Client: The target is a Tyr recombinase domain-containing protein from Armillaria, possibly a single domain of it.

Target sequence: MAPPSTKAPRMPVTEKHIASLRSHLDLNDPFDAAVWAVATIAWHGCARLGELLPSQSKPFNTSRNVYRACPRKSGIASNGYEWINLFIPYTKTKKFRGDWISLTSTNDVSDPIHALQNHLNINNDLPSEAPLFAYSLSSSSWGKLSKEAFLARCAQIWALDDLDAASGHSFRIGGTTYLLLLGVDPWVVMKQGRWSSKAFLLYWRKVEEILPLFIGDAMDKFTSIKNAVSRLGSL

Starting minibinder sequence: SLRRVARRYLRTPKGKLLLKRLREFRAVIRKVRERYGDGDDVDDDSEANSNPELEAEFFAALIAFAEAQREYLAVLAAAQ

In silico complex, binder last:
Amino acid sequence: MAPPSTKAPRMPVTEKHIASLRSHLDLNDPFDAAVWAVATIAWHGCARLGELLPSQSKPFNTSRNVYRACPRKSGIASNGYEWINLFIPYTKTKKFRGDWISLTSTNDVSDPIHALQNHLNINNDLPSEAPLFAYSLSSSSWGKLSKEAFLARCAQIWALDDLDAASGHSFRIGGTTYLLLLGVDPWVVMKQGRWSSKAFLLYWRKVEEILPLFIGDAMDKFTSIKNAVSRLGSL
Amino acid sequence: SLRRVARRYLRTPKGKLLLKRLREFRAVIRKVRERYGDGDDVDDDSEANSNPELEAEFFAALIAFAEAQREYLAVLAAAQ
Repeated sequence: MAPPSTKAPRMPVTEKHIASLRSHLDLNDPFDAAVWAVATIAWHGCARLGELLPSQSKPFNTSRNVYRACPRKSGIASNGYEWINLFIPYTKTKKFRGDWISLTSTNDVSDPIHALQNHLNINNDLPSEAPLFAYSLSSSSWGKLSKEAFLARCAQIWALDDLDAASGHSFRIGGTTYLLLLGVDPWVVMKQGRWSSKAFLLYWRKVEEILPLFIGDAMDKFTSIKNAVSRLGSL
Repeated sequence: SLRRVARRYLRTPKGKLLLKRLREFRAVIRKVRERYGDGDDVDDDSEANSNPELEAEFFAALIAFAEAQREYLAVLAAAQ
């Protein structure tokens, strides 16, 4: 039983949290490559972690969990951007009807398509029915990346940078908040995160305290963009 | 600097409108809390307890705020 007066509001996963992961994860390590792919897909795809990863206490099951041979669609849009749609076999609301996570390439180090490609290259030669984010072990075996193990690795890294830990929802909430802070049309954000009207309305209860950051965070982003442009010498 | 541009904008009639839209949207979020509580069950897609009138009010306030914010972001982008 947790003390009722000591719980802080859960923080969304922010751009700082994603940058912290990128700076500490070894993308040539099988486990960390899988972690990075999950983090970027959940954040940019506004996904629930349970849609991507099995829980530690439940057996992996291809009727409920994303596996290597799950349907995927990919292409290049008319504007030149790569995209991937990932099928998720089971969701809380649609059950075994499943749903699709939509990913579009970004032009930065958090690109979820490049992260997925790296993971699959590092963790190659696994069975078609293995978990999508399974990682290679020595002796021709593989490990299941659980939601709990994923969050533990993220929390370990965030502690190194004095950032708050996140819950299972924090990637979905954080990705949604990130797109809104960039000024993406709310209708587009709702579609990206597969939010119903009711669920989207309820989401805003969780971010009301940070609502003033929509003005202040925009200033910080433009400052960061200006500094990046100065360093690159090309915009 | 962008900080200076932002402060100047927020004092104009359009900047005051942005701040008004933020306050109005926050007020609607409080109505949502009054109707649904402060529960941790975000992402509740159930059809139970749906409220179309509150949803319409919520989306109208969100759109008005989002339009004002996009104008602000456009002004900041143009100042670079």

Consultant: All structures and binding outcomes here come from computer prediction, and none is measured.

Client: Compared with the starting design, does L73S improve binding?

Consultant: No, predicted binding declines. The binder's Leu73, in helix 3, only grazes target Leu181 and Gly183, and serine just brushes target Phe222. Binder Leu2 also loses its contact with Phe222, and binder Arg33 stops resting against target Glu208, so the cost may be indirect. The starting design remains the current lead.

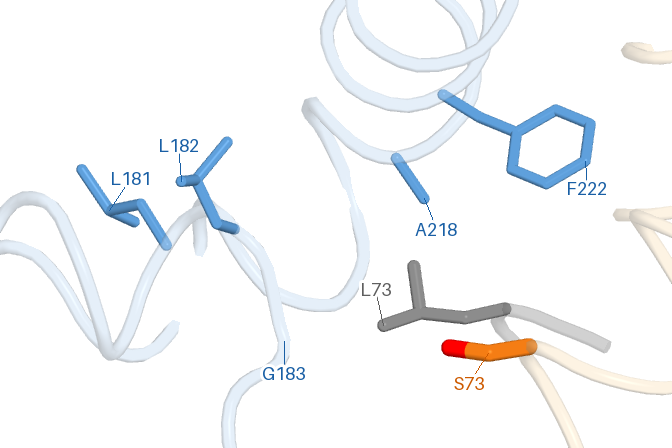
L73S near target Leu181, Gly183 and Phe222, with the old side chain gray, the new one orange and target residues blue. In every panel, a dashed line is a polar contact in that particular model; the text counts only contacts that most of the models share.

Client: Does G39R/A48W strengthen or weaken the complex?

Consultant: It weakens the modelled complex greatly, leaving no reliable placement for the binder. Both positions lie in the binder's loop, where Gly39 skims target Arg205 and the Ala48 backbone hydrogen-bonds to target Lys198. Bulky replacements may disturb the loop, but this pair cannot show which is responsible.

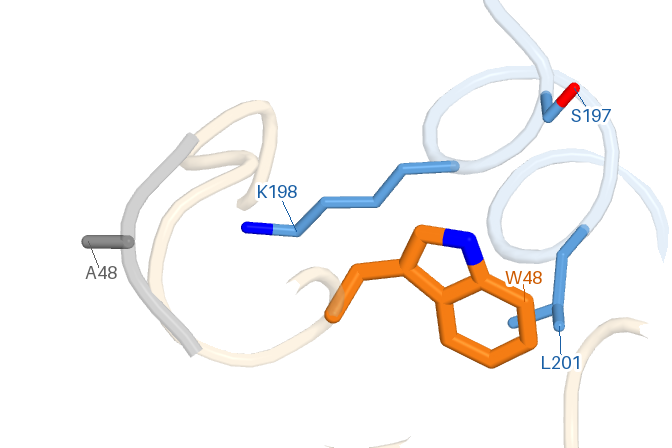
A48W near target Ser197, Lys198 and Leu201, with the variant laid onto the earlier design's pose.

Client: Is F58R a neutral change?

Consultant: No, it is predicted to be detrimental. Phe58, in the binder's helix 3, lies against target Leu201 and Trp204. With arginine the binder docks differently, and the new side chain hydrogen-bonds to target His169. A charge probably suits the original hydrophobic patch poorly.

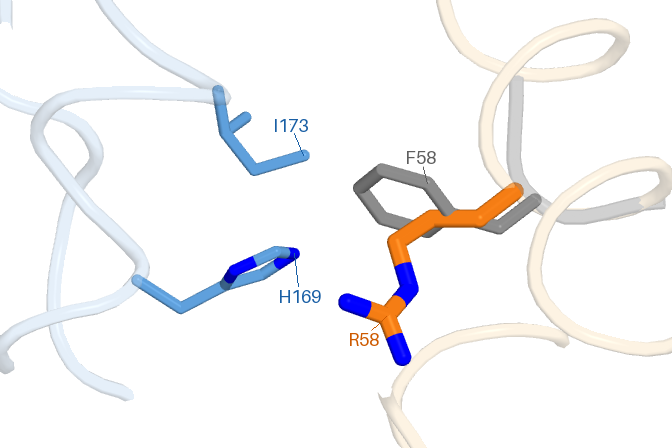
F58R near target His169 and Ile173, with the old binder laid onto the new pose.

Client: Would G37Y tighten or loosen the grip on the target?

Consultant: Loosen it sharply, in the prediction, and the binder's position becomes uncertain. Binder Gly37 sits where helix 2 gives way to the loop, its backbone hydrogen-bonded to target Arg205. Glycine allows backbone angles that are costly for tyrosine, and this turn may need them.

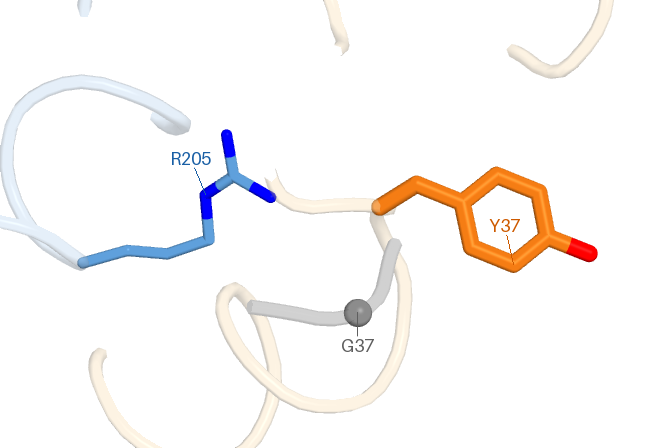
G37Y beside target Arg205, with the variant laid onto the earlier design's pose.

Client: What does R26F do to affinity?

Consultant: It reduces predicted affinity a great deal, and no dependable docking emerges. Arg26, in the binder's helix 2, forms a salt bridge with target Glu208 and leans on target Leu211 and Pro212. Phenylalanine offers nonpolar surface but cannot pair with an acid, which may explain the loss.

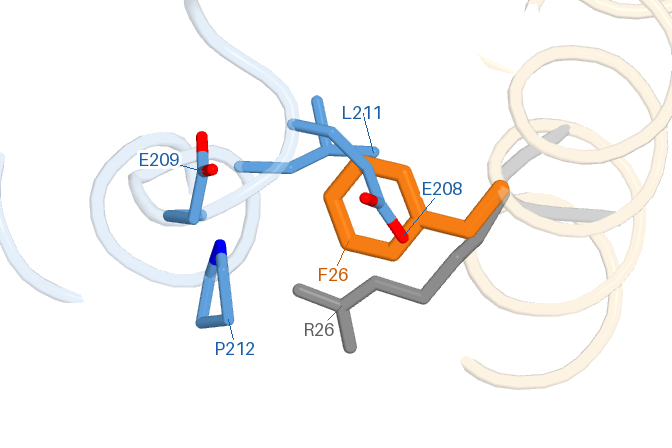
R26F near target Glu208, Leu211 and Pro212, with the variant laid onto the earlier design's pose.

Client: What is the expected outcome of D44Q relative to the current lead?

Consultant: Binding is likely impaired. Asp44, in the binder's loop, makes a salt bridge with target Lys198, whereas neutral glutamine merely grazes target Leu202. The binder also loses Asp43's salt bridge to target Arg48 and some packing by Arg33 and Val42. The charge may help seat the surrounding loop.

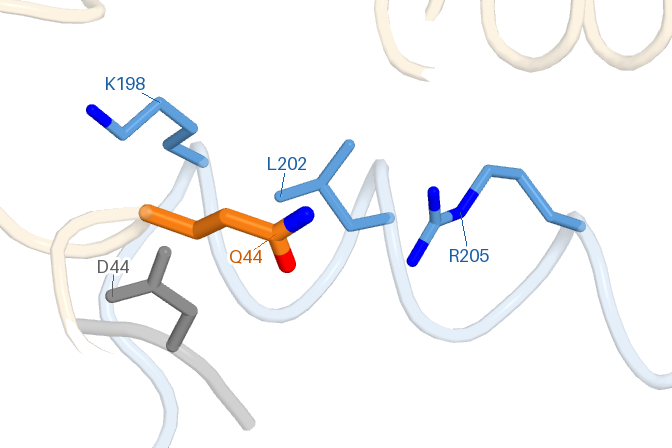
D44Q near target Lys198, Leu202 and Arg205, with the old binder laid onto the new pose.

Client: Does G39D improve on the current lead?

Consultant: No, predicted binding falls steeply, with no trustworthy arrangement of the complex. An acid might seem to suit nearby target Arg205, yet both variants replacing binder Gly39 fare badly, with opposite charges. That suggests the loop needs glycine's small size or flexibility here.

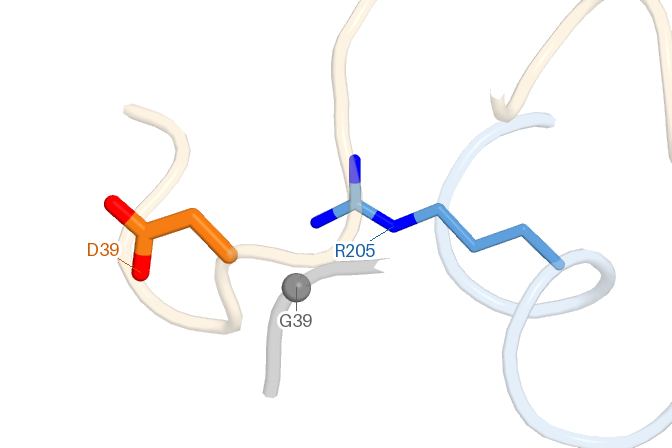
G39D beside target Arg205.

Client: Does Q69R make the complex stronger or weaker?

Consultant: Stronger, as modelled. Gln69, in the binder's helix 3, touches target Phe214 and hydrogen-bonds to its backbone. Arginine keeps both interactions, adds hydrogen bonds to the backbones of target Leu180 and Leu181, and lies against Leu181. Its reach and multiple donors plausibly let it tie two target helices to the binder. Binder Asp40 also gains contact with target Arg10. This variant becomes the current lead.

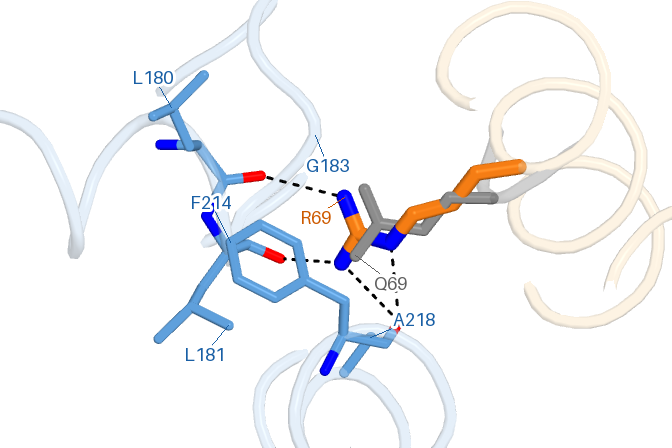
Q69R among target Leu180, Leu181 and Phe214.

Client: Is Y72I neutral as far as binding goes?

Consultant: No, it is predicted to be highly detrimental. Tyr72, in the binder's helix 3, rests on target Ile215 and hydrogen-bonds to its backbone. Isoleucine, shorter and without a hydroxyl, makes no lasting contact. Binder Arg69 also stops packing against target Phe214, and binder Leu2 leaves target Met219. Tyrosine's reach and hydroxyl may both matter.

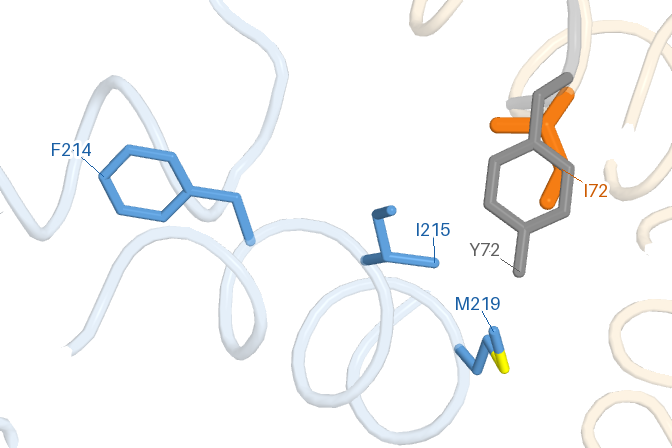
Y72I near target Phe214, Ile215 and Met219.

Client: Would I63A/A77E tighten or loosen the grip?

Consultant: Tighten it, by the prediction. Both changes are in the binder's helix 3, and each keeps its partner: target Trp187 for position 63 and target Phe222 for position 77. Elsewhere, binder Arg26 gains a salt bridge and a backbone hydrogen bond with target Glu208, and binder Leu76 meets target Ala218, although binder Phe59 leaves target Phe200. The local contacts don't explain the gain, and neither change can be credited alone. Both join Q69R in the current lead.

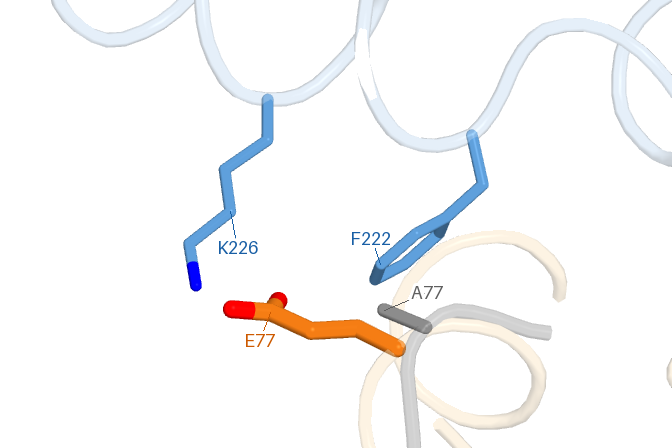
A77E near target Phe222 and Lys226.

Client: How does R26F/L76Y affect affinity?

Consultant: It cuts predicted affinity heavily. Binder Phe26 still touches target Glu208 and Leu211, but arginine's salt bridge, hydrogen bond and contact with target Pro212 are gone. In the binder's helix 3, Tyr76 keeps target Phe222 and trades Ala218 for Met219, hydrogen-bonding to its backbone. R26F already fares badly alone, so it is the likelier cause, and the effect of L76Y stays unknown.

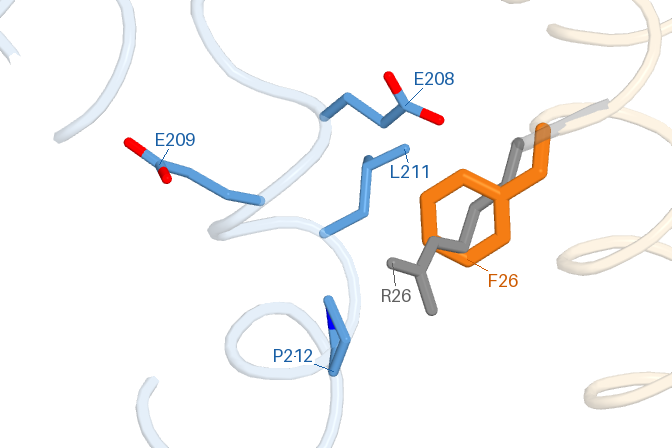
R26F near target Glu208, Leu211 and Pro212.

Client: What should be expected of F59Y against the current lead?

Consultant: Binding is likely improved. In the current lead, Phe59 of the binder's helix 3 contacts only target Ser197. Tyrosine hydrogen-bonds to that residue's backbone and also nestles against target Trp187, Met190 and Phe200, as phenylalanine does in the starting design. The hydroxyl may hold the ring in this hydrophobic pocket. F59Y is carried into the current lead.

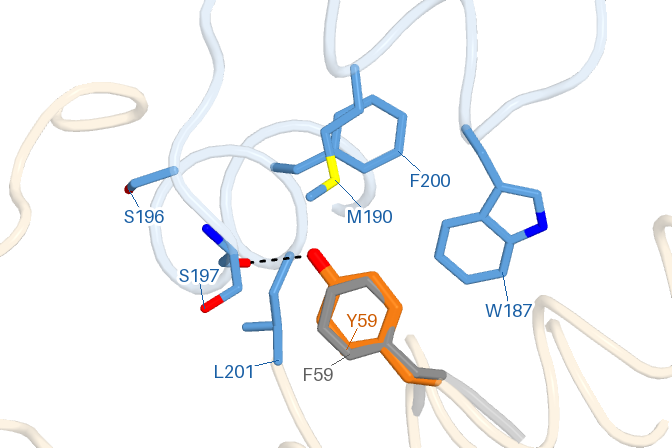
F59Y among target Trp187, Met190, Ser197 and Phe200.

Client: Does R33S/D41E bind better than the current lead?

Consultant: No, predicted binding is on a par. Arg33, in the binder's helix 2, hydrogen-bonds to the backbone of target Arg205 and pairs with target Glu208, while serine simply touches Arg205. In the binder's loop, Asp41 skims target Leu202 and Arg205, and glutamate finds no stable partner. Arg33's bonds may be dispensable, perhaps because binder Arg26 also engages Glu208. Neither change is kept.

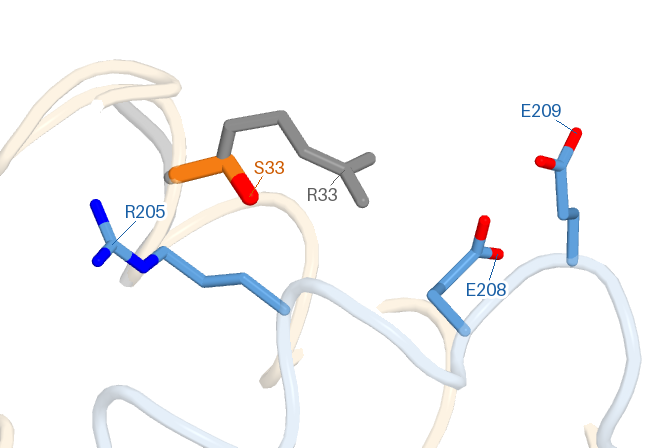
R33S near target Arg205 and Glu208.

Client: Does L62I strengthen or weaken the complex?

Consultant: It weakens the predicted complex. Leu62, in the binder's helix 3, fits against target Pro186, Trp187 and Trp204, and isoleucine swaps Trp187 for Phe200. In the binder's loop, Asp45 loses a hydrogen bond to target Ser196, while the Ala48 backbone gains one to target Lys198. Branching nearer the backbone may suit this pocket, or the helix, less well.

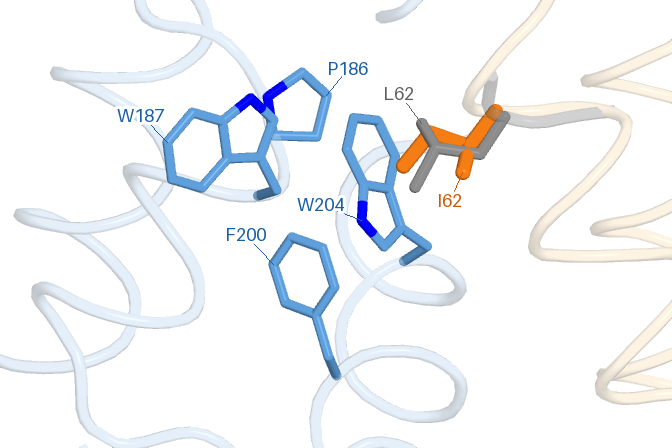
L62I among target Pro186, Trp187, Phe200 and Trp204.

Client: Is L18I a neutral change?

Consultant: Yes, it is expected to be about neutral. Leucine and isoleucine both meet target Ile215 from this position in the binder's helix 2, so the contact seems to tolerate either shape. The current lead keeps Leu18.

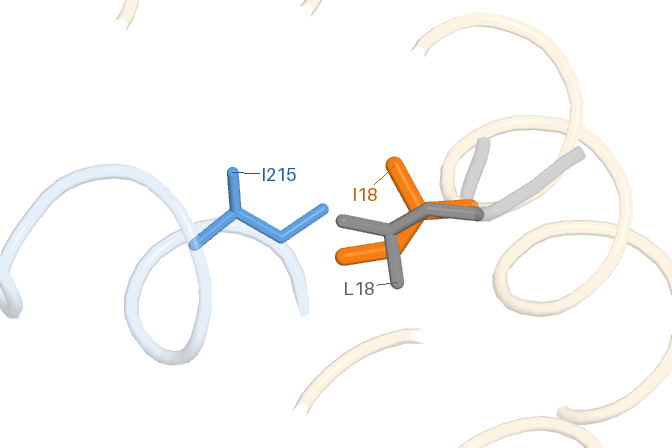
L18I beside target Ile215.

Client: Would F58L tighten or loosen the hold on the target?

Consultant: Loosen it drastically, as computed, with no credible docking left. Leucine is hydrophobic but lacks the broad ring that binder Phe58 lays against target Leu201 and Trp204. Since arginine also does worse here, the site probably needs that ring's size and shape.

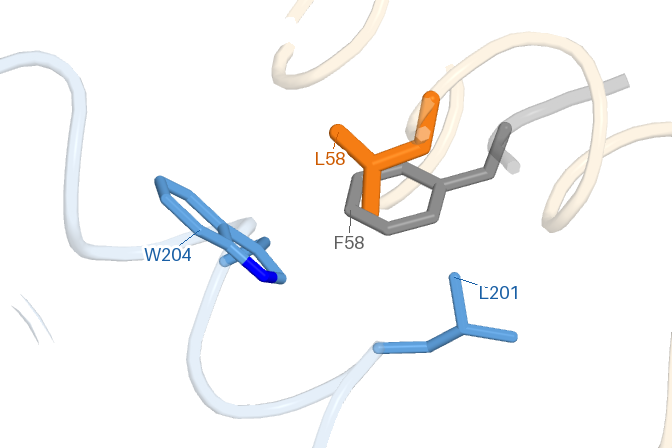
F58L near target Leu201 and Trp204.

Client: Which design comes out best overall?

Consultant: The one carrying F59Y/I63A/Q69R/A77E. It is predicted to bind far better than the start, with a confidently modelled interface.

Final sequence: SLRRVARRYLRTPKGKLLLKRLREFRAVIRKVRERYGDGDDVDDDSEANSNPELEAEFYAALAAFAEARREYLAVLEAAQ

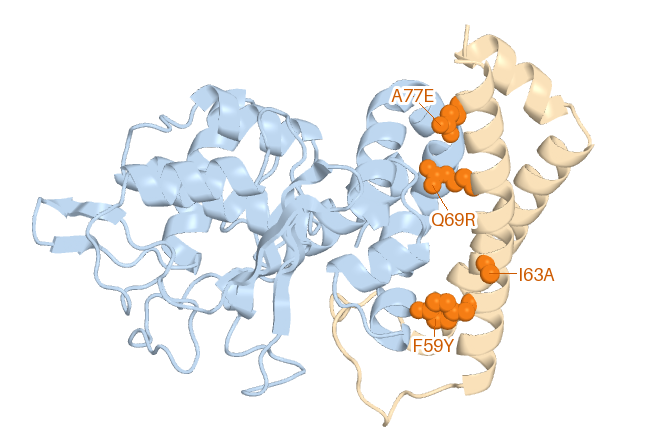
The whole final complex, with the target pale blue, the binder pale orange and side chains that differ from the start as orange spheres.

Client: What does this target want from a binder?

Consultant: The predictions favor well-fitted hydrophobic side chains supported by hydrogen bonds to the target's backbone. In the binder's helix 3, that means Phe58 against target Leu201 and Trp204, Tyr59 reaching target Ser197, and Leu62 beside target Pro186 and Trp187. Further along, they favor Arg69 bonding to the backbones of target Leu180, Leu181 and Phe214, and Tyr72 on target Ile215. Binder Ala63 and Glu77 are supported only as a pair.

Helix 2 does best with Arg26 facing target Glu208, while binder positions 18, 33 and 41 appear more forgiving. The loop favors glycine at 37 and 39, near target Arg205, and an acid at 44, on a target surface rich in lysine and arginine.

The predictions argue against replacing those glycines, removing the charge at binder positions 26 or 44, or putting serine at 73. They also disfavor treating hydrophobic residues as interchangeable at 58, 62 and 72.